The surface this antibody Fv covers on its target, molecular chaperone DnaK, combines a proline-bearing loop with helical stretches where hydrophobic side chains lie among charged ones.

Target: MADSDRVRELLHAEDAATRRLIATLSSDIKDLSAAREGDNSDDEHDPEGSTLAFERSQADTLLRQSEERLIAIAEAEQRLERGTFGICTLCGNPIPEVRLEIRPYAPTCVACAS

Starting design: VH: QVQLQESGPGLVAPSQSLSITCTVSGFSLTSSAVNWVRQPPGKGLEWLGMILGDGSTRYNSALKSRLSISKDNSKSQVFLKMNSLHTDDTARYYCARIDKDSMAYWGQGTTVTVSS VL: DIVLTQSPASLSASVGETVTITCRASGNIFDALAWYQQKQGKSPQLLVYYASSLADGVPSRFSGSGSGTQYSLKINSLQPDDFGSYYCQHEYRLPSTFGGGTKLEIK

Co-folded model of the target and the binder:
């Protein structure tokens, strides 16, 4: 993982995938909100409402995680620009190249990840 | 519970193709990398390749021309295909999930014998 | 490619003894080294990751150490259940190669 062109390719691919997921999750949340508006007038006890609430909560969590990932990707791009990409921000050791293949936005080695 | 289970053909003739399916549960293939490793009888472990959460693959360069890894996220299945089999490809084949950068979870393995 | 040289290739020891298995890398792997135990007929099981961190459920009599190109797995107070083969693996860069293994036989 020493080639900065390859690192940019990995970060670009992760950014694109993350933005697609955000778009999908935003659409799902909108659809779940619309379904709740159309469904909530009828029942005293609504098992479908409970299921929809759970699905909404999962989607909200995934959306927040995806937005945090975009921030981490942007920070990794800054490290690449500054010439510090691939160095653990806590211990200063090189981050294993295999770890960066899997998670190119990682700022630390696994020992320093909290 | 994280589980992986390999299913393969058992016996295959030389020059044919090998296909092995790894069925997983307890984690999502979109967020985890899966490795393939083999072990010839009485010998050590050989890393074959991996498939990442986004579907991209990495291969052992010695085998790259014959090896293909793919997956179906909705079925929780990872596939290994190897072409142009030799008797030296006789081995137990494992899939394994990476956690904390290491292969923390392994399938039981499936034995493939390449013989006429 | 980074080559891992494991030694010894085989080892016999008595219950209660302490043994050390070594793994030498052909280049610095910056602690990106794992140790696996494989009992005969079974899948490998992770013992140690990132040179010295114990995997969940692994007894504390196992320990990993080392840095740079030199790494060791130490097993204190051998138990009958420790019989089997041990492999090191690096995960610093691709390909993630394994050492040749160490067969541990309990007397």
């Amino acid at each position: 993982m020493a080639d900065s062109d390859r690192v940019r390719e990995l970060l670009h691919a992760e950014d694109a995938a993350t933005r697609r997921l955000i778009a999908t999750l935003s659409s799902d949340i909108k659809d779940l909100s619309a379904a709740r508006e159309g469904d909530n007038s009828d029942d005293e006890h609504d098992p479908e409402g409970s299921t929809l609430a759970f699905e909404r909560s999962q989607a909200d969590t995934l959306l927040r995680q995806s937005e945090e990932r975009l921030i981490a990707i942007a920070e990794a791009e800054q490290r690449l620009e500054r010439g510090t990409f691939g160095i653990c921000t806590l211990c200063g050791n090189p981050i294993p190249e295999v770890r960066l293949e899997i998670r190119p936005y990682a700022p630390t080695c696994v020992a320093c990840a909290s | 519970q994280v589980q992986l289970q390999e299913s393969g053909p058992g016996l295959v003739a030389p020059s044919q193709s090998l296909s092995i399916t790894c069925t997983v549960s307890g984690f999502s293939l979109t967020s985890s990398a899966v490795n393939w490793v083999r072990q010839p009888p009485g010998k050590g472990l050989e890393w074959l390749g991996m498939i990442l959460g986004d579907g991209s693959t990495r291969y052992n360069s010695a085998l790259k021309s014959r090896l293909s890894i793919s997956k179906d996220n909705s079925k929780s299945q990872v596939f290994l295909k190897m072409n142009s089999l030799h008797t030296d490809d006789t081995a137990r084949y494992y899939c394994a999930r990476i956690d904390k950068d290491s292969m923390a979870y392994w399938g039981q393995g499936t034995t493939v014998t390449v013989s006429s | 490619d980074i080559v891992l040289t494991q030694s010894p290739a085989s080892l016999s020891a008595s219950v209660g003894e302490t043994v050390t298995i070594t793994c030498r890398a052909s280049g610095n792997i910056f602690d990106a080294l794992a140790w696996y135990q494989q009992k005969q007929g079974k899948s490998p099981q992770l013992l140690v990751y990132y040179a010295s961190s114990l995997a969940d459920g692994v007894p504390s009599r196992f320990s990993g150490s080392g840095s740079g190109t030199q790494y060791s797995l130490k097993i204190n107070s051998l138990q009958p259940d420790d019989f089997g083969s041990y492999y090191c693996q690096h995960e610093y860069r691709l390909p993630s190669t394994f050492g040749g293994g160490t067969k541990l036989e309990i007397k």

Binder residues carry H: (heavy chain) or L: (light chain), and target residues have no prefix. Numbering runs sequentially along each chain. Every structure and every effect on binding here is computed, not measured. Each mutant is made from the current lead, initially the starting design.

## Mutant 1

Problem: Tighter or looser binding after H:R58T/L:Y50L?

Solution: Much looser, by prediction. H:R58 in CDR-H2 forms a salt bridge with E101, while L:Y50 in CDR-L2 lies against C109, V110 and A111. The mutant cannot be placed reliably, and losing either the charge or the ring could be responsible.

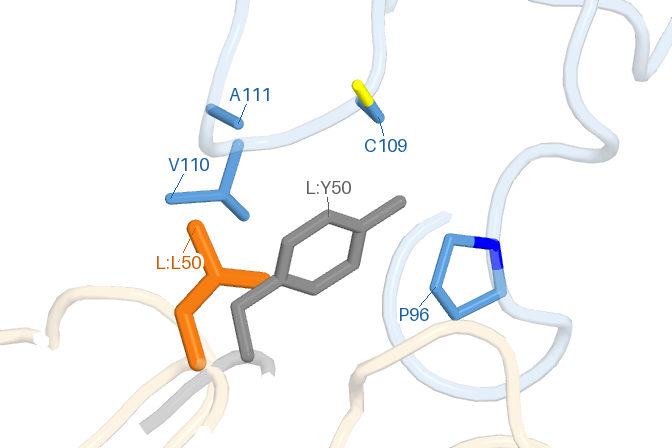
L:Y50L beside P96, C109, V110 and A111, with the old side chain gray, the new one orange and target residues blue. The close-ups each come from a single predicted structure, whose polar contacts are dashed; the text counts only contacts that most of the models share.

## Mutant 2

Problem: Label H:D101E/L:Y92S as a gain, a loss or neutral for binding.

Solution: A large predicted loss, with no dependable pose. H:D101 in CDR-H3 forms a salt bridge with R99, and glutamate may be too long to copy it. In CDR-L3, L:Y92 covers P96 and makes backbone hydrogen bonds with E97 and V98; serine offers far less packing surface.

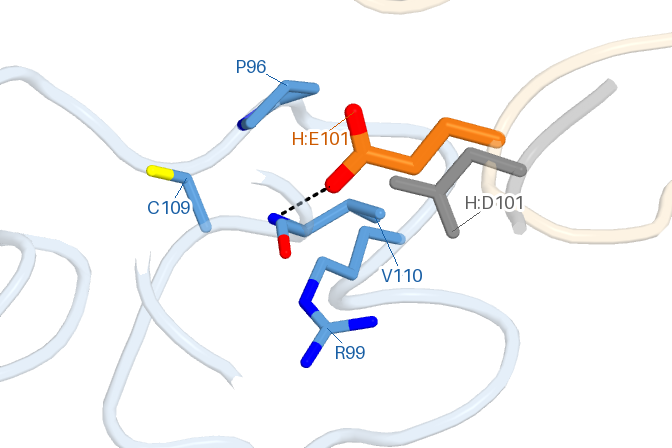
H:D101E near P96, R99 and V110.

## Mutant 3

Problem: Would L:F30L/L:Y50P outcompete the current lead for the target?

Solution: No, it is predicted to lose. Leucine at L:30 in CDR-L1 still meets P94, but proline at L:50 keeps only V110, giving up C109 and A111. H:K100 also leaves V110, so thinner coverage of this patch is a likely cause.

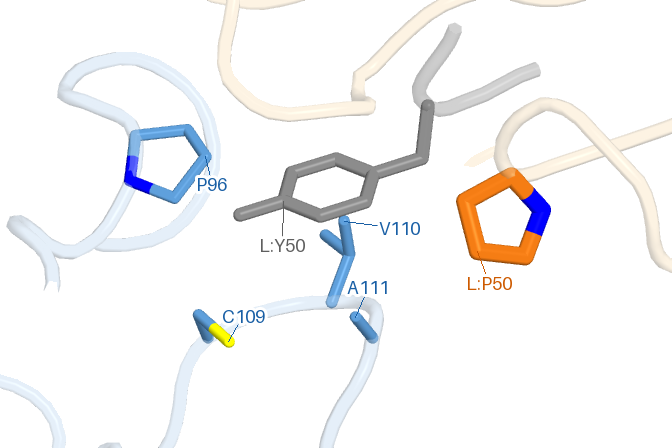
L:Y50P facing C109, V110 and A111.

## Mutant 4

Problem: Does L:A32P/L:Y92F make the association less stable?

Solution: Yes, the modelled association is less stable. L:A32 in CDR-L1 and L:Y92 both rest on P96. Proline may strain its loop, and phenylalanine drops a hydroxyl, but the geometry is too uncertain to identify the cause.

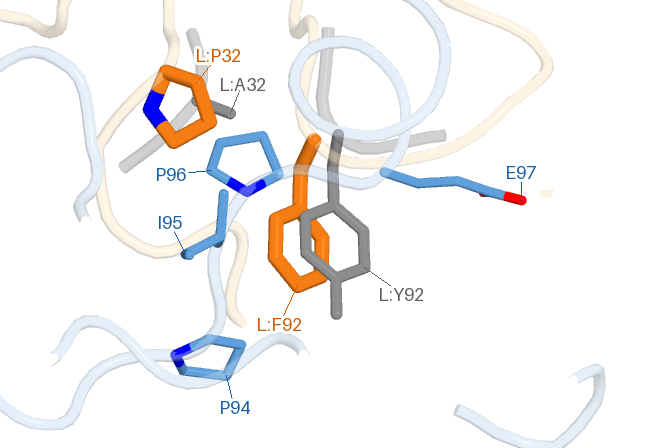
L:A32P/L:Y92F around P94, P96 and E97.

## Mutant 5

Problem: Tighter or looser binding after H:R58I/H:D101Q?

Solution: Far looser, as computed. Neutral side chains replace the salt-bridge partners of E101 and R99. No trustworthy pose emerges, perhaps because those charge pairs help orient the heavy chain.

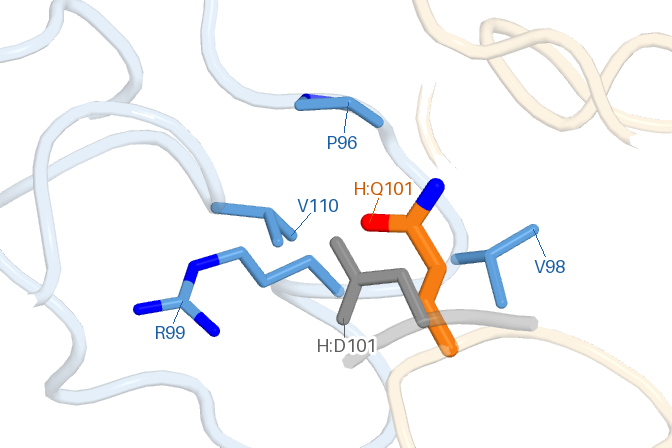
H:D101Q beside V98, R99 and V110.

## Mutant 6

Problem: Is H:L52S/H:D101R/L:R93E a gain, a loss or neutral?

Solution: A large predicted loss, with the new contacts unresolved. Serine shrinks the CDR-H2 side chain resting on I102. The charge reversals could turn salt bridges into repulsion, both between H:101 and R99 and between L:93 in CDR-L3 and E97.

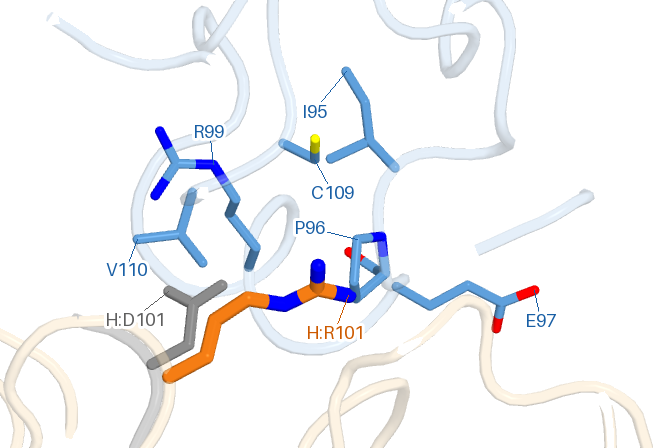
H:D101R near E97, R99 and V110, overlaid on the current lead's pose.

## Mutant 7

Problem: Would H:D101T/L:A32T/L:Y50W outcompete the current lead?

Solution: No, it is expected to lose badly. Threonine at H:101 cannot balance the charge of R99, while the larger residues at L:32 and L:50 may crowd P96 and the V110 patch. Without a reliable structure, these remain inferences.

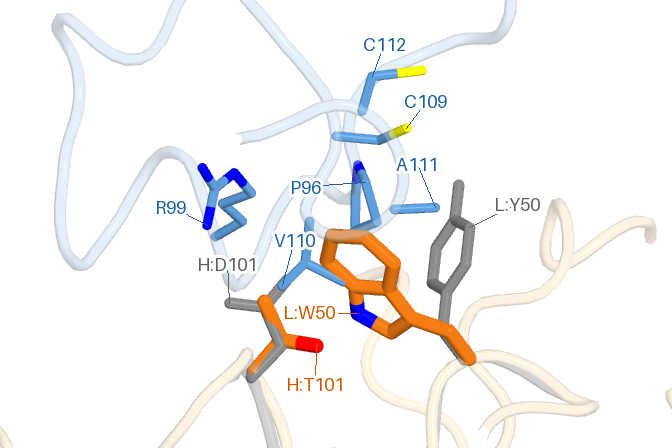
H:D101T/L:Y50W near R99, C109, V110 and A111, overlaid on the current lead's pose.

## Mutant 8

Problem: Does H:D101Q/L:Y50T/L:R93K make the association less stable?

Solution: Yes, much less stable in the prediction, which leaves the binder's placement unclear. Lysine preserves the positive charge that faces E97, so suspicion falls more on losing the acid beside R99 and the ring over V110.

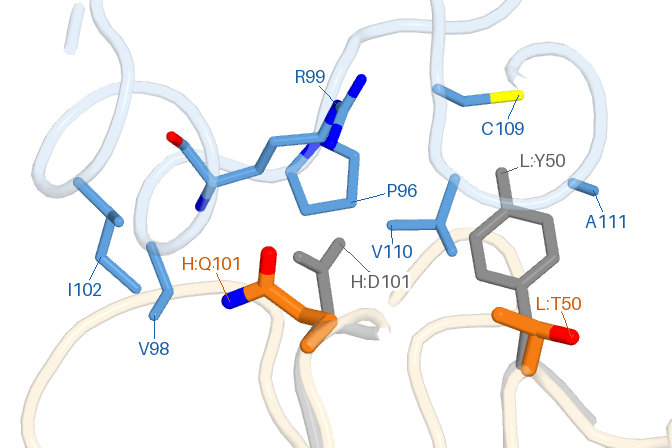
H:D101Q/L:Y50T beside R99, C109, V110 and A111.

## Mutant 9

Problem: Tighter or looser binding after H:D101W/L:Y92R/L:R93Y?

Solution: Predicted binding is much looser, and no convincing pose appears. Bulky aromatics replace the charged partners of R99 and E97, while arginine replaces the ring on P96. Any of these could spoil the fit.

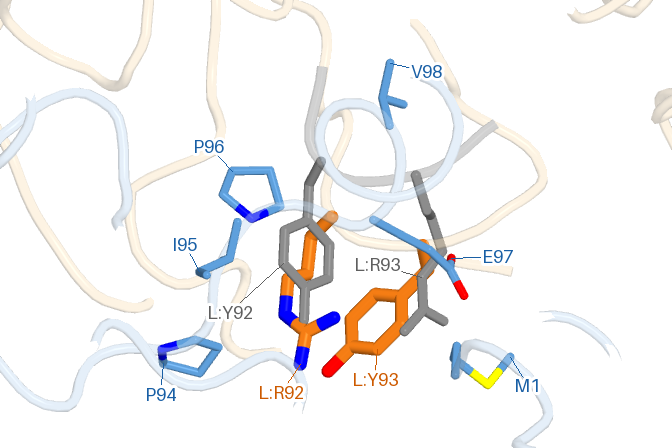
L:Y92R/L:R93Y along P96, E97 and V98.

## Mutant 10

Problem: Label H:K100Q/L:D31S as a gain, a loss or neutral.

Solution: Neutral by prediction, so neither mutation is kept. Glutamine at H:100 in CDR-H3 leans on V110 as lysine does, suggesting that this contact needs no charge. L:31 in CDR-L1 has no consistent target contact as either aspartate or serine.

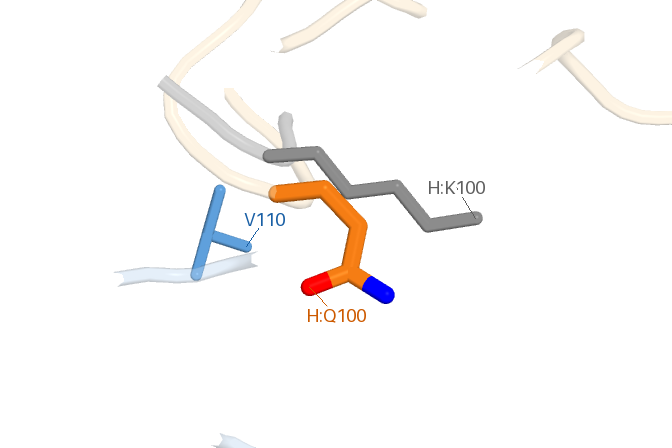
H:K100Q next to V110.

## Mutant 11

Problem: Would H:D101E/L:Y50H/L:S96Q outcompete the current lead?

Solution: No, it is predicted to fall far behind, with an uncertain pose. Keeping an acid opposite R99 again proves insufficient. Histidine is also a smaller, more polar cover for the V110 patch, and glutamine may crowd CDR-L3 where L:S96 only grazes V98.

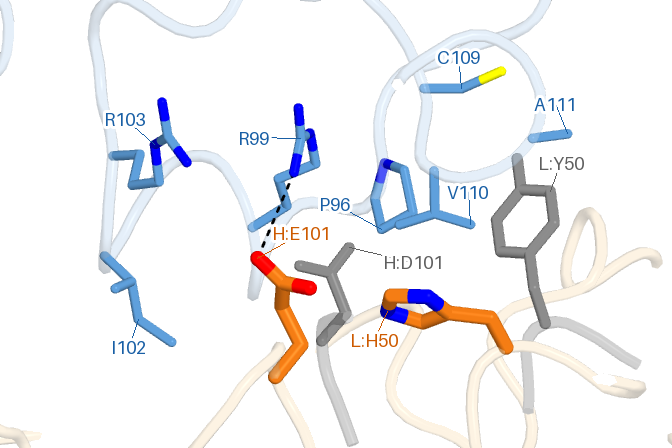
H:D101E/L:Y50H near R99, C109, V110 and A111.

## Mutant 12

Problem: Does H:K100V/H:D101M/L:R93H destabilize the association?

Solution: Yes, computed stability drops sharply. Valine shortens the side chain meeting V110, methionine cannot form a salt bridge with R99, and mostly neutral histidine is a weaker partner for E97. The lost charges are plausible causes, though the new contacts cannot be read.

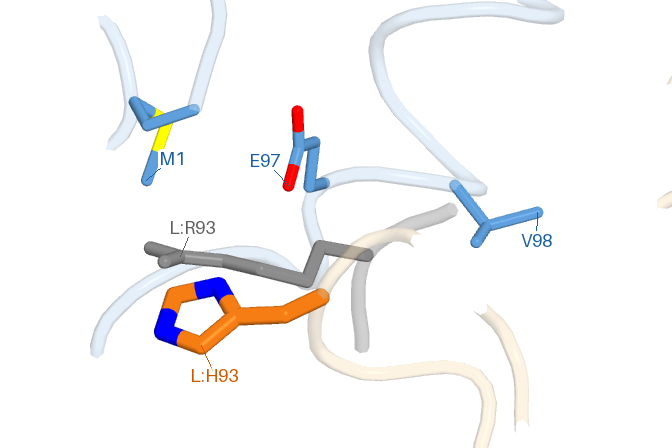
L:R93H beside E97 and V98.

## Mutant 13

Problem: Tighter or looser binding after H:R58N/H:D101R/L:L94Y?

Solution: Far looser as modelled, with no settled pose. E101 loses its positive partner, and R99 would face a like charge. Tyrosine may also be too large where L:L94 in CDR-L3 sits against V98. The starting design remains the current lead.

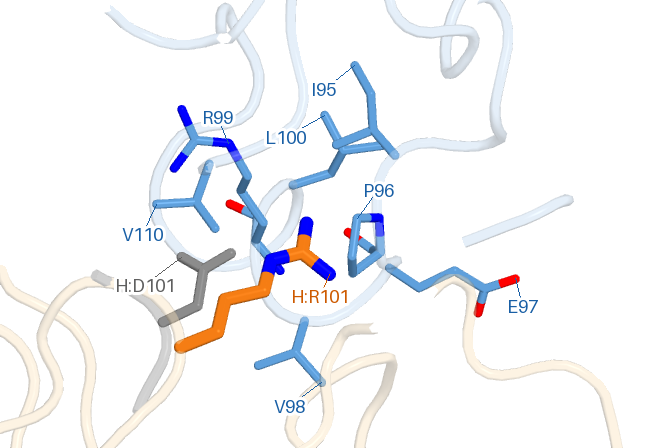
H:D101R near V98, R99 and V110, overlaid on the current lead's pose.

## Mutant 14

Problem: Is L:F30V/L:Y50F/L:E91Q a gain, a loss or neutral?

Solution: A predicted gain, and this mutant becomes the current lead. L:F50 retains C109, V110 and A111, so the hydroxyl seems dispensable. L:V30 only brushes N93 and P94, giving up phenylalanine's packing against P94, while L:91 in CDR-L3 skims P96 and V98 before and after.

These contacts do not explain the gain. Removing a hydroxyl and a charge near nonpolar surface may make water cheaper to displace, but no single mutation can be credited.

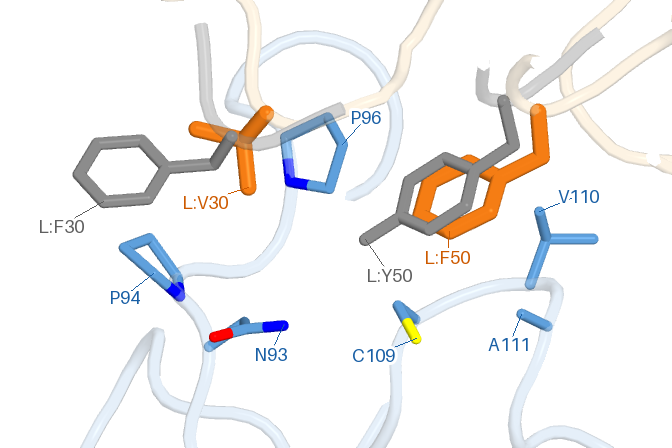
L:F30V/L:Y50F beside P94, C109, V110 and A111.

## Mutant 15

Problem: Would H:D54G/L:Y92H outcompete the current lead?

Solution: Yes, it is predicted to, and it takes over as the current lead. Glycine in CDR-H2 removes an acid close to E14, probably easing repulsion, and lightly touches A17 and R20. L:H92 keeps tyrosine's P96 packing and backbone hydrogen bonds, adding packing against E97 and a hydrogen bond to its backbone. L:V30 and L:F50 now reach P96 too. Either mutation, or both, may drive the gain.

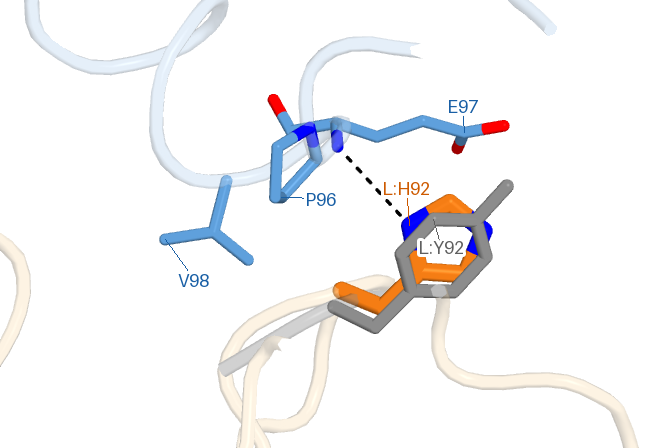
L:Y92H against P96, E97 and V98.

## Mutant 16

Problem: Does L:V30N/L:S96N make the association less stable?

Solution: Yes, far less stable by prediction, so both mutations are dropped. Polar asparagine at L:30 loses valine's hold on P94 and P96. L:N96 gains packing against V98, but L:H92 loses its packing and added hydrogen bond at E97, which suggests that the light-chain loops shift.

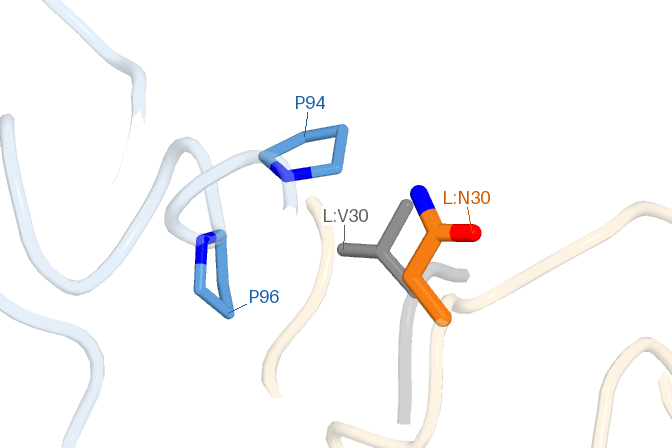
L:V30N beside P94 and P96.

## What the target wants

The best design is mutant 15, which carries H:D54G/L:F30V/L:Y50F/L:E91Q/L:Y92H. Its predicted binding is far better than the starting design's, although its modelled interface is only moderately certain.

Final design: VH: QVQLQESGPGLVAPSQSLSITCTVSGFSLTSSAVNWVRQPPGKGLEWLGMILGGGSTRYNSALKSRLSISKDNSKSQVFLKMNSLHTDDTARYYCARIDKDSMAYWGQGTTVTVSS VL: DIVLTQSPASLSASVGETVTITCRASGNIVDALAWYQQKQGKSPQLLVYFASSLADGVPSRFSGSGSGTQYSLKINSLQPDDFGSYYCQHQHRLPSTFGGGTKLEIK

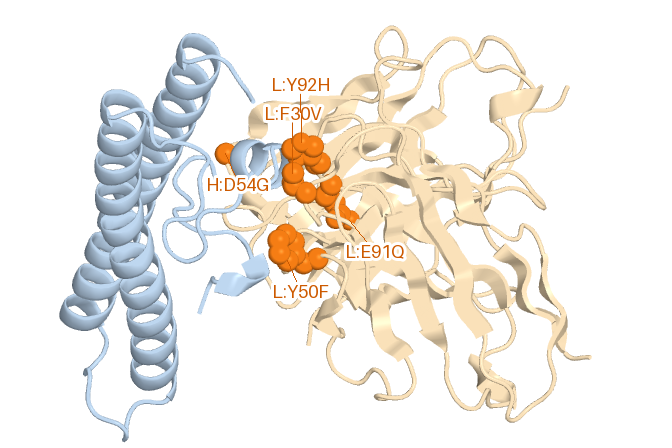
The final complex, with the target pale blue, the binder pale orange and side chains that differ from the start as orange spheres.

The predictions favor aspartate at H:101 opposite R99. Every mutant replacing it, even with glutamate, fares far worse, though each also carries other mutations. With the same caveat, they favor arginine at H:58 for E101. The case for L:R93 is weaker: it changes only alongside H:D101, and in the final design it meets E97 without a salt bridge.

Around these charges, the predictions favor nonpolar cover: phenylalanine at L:50 over P96, C109, V110 and A111, valine at L:30 and alanine at L:32 on the proline loop, and leucines at L:94 and H:52 against V98 and I102, respectively. The favored combination also has histidine at L:92, hydrogen bonded to the E97–V98 backbone, and uncharged residues at H:54 and L:91.

The predicted losses argue against neutralizing or reversing the heavy chain's salt-bridge charges, placing smaller, more polar or oversized residues at L:50, and combining a polar L:30 with a larger L:96.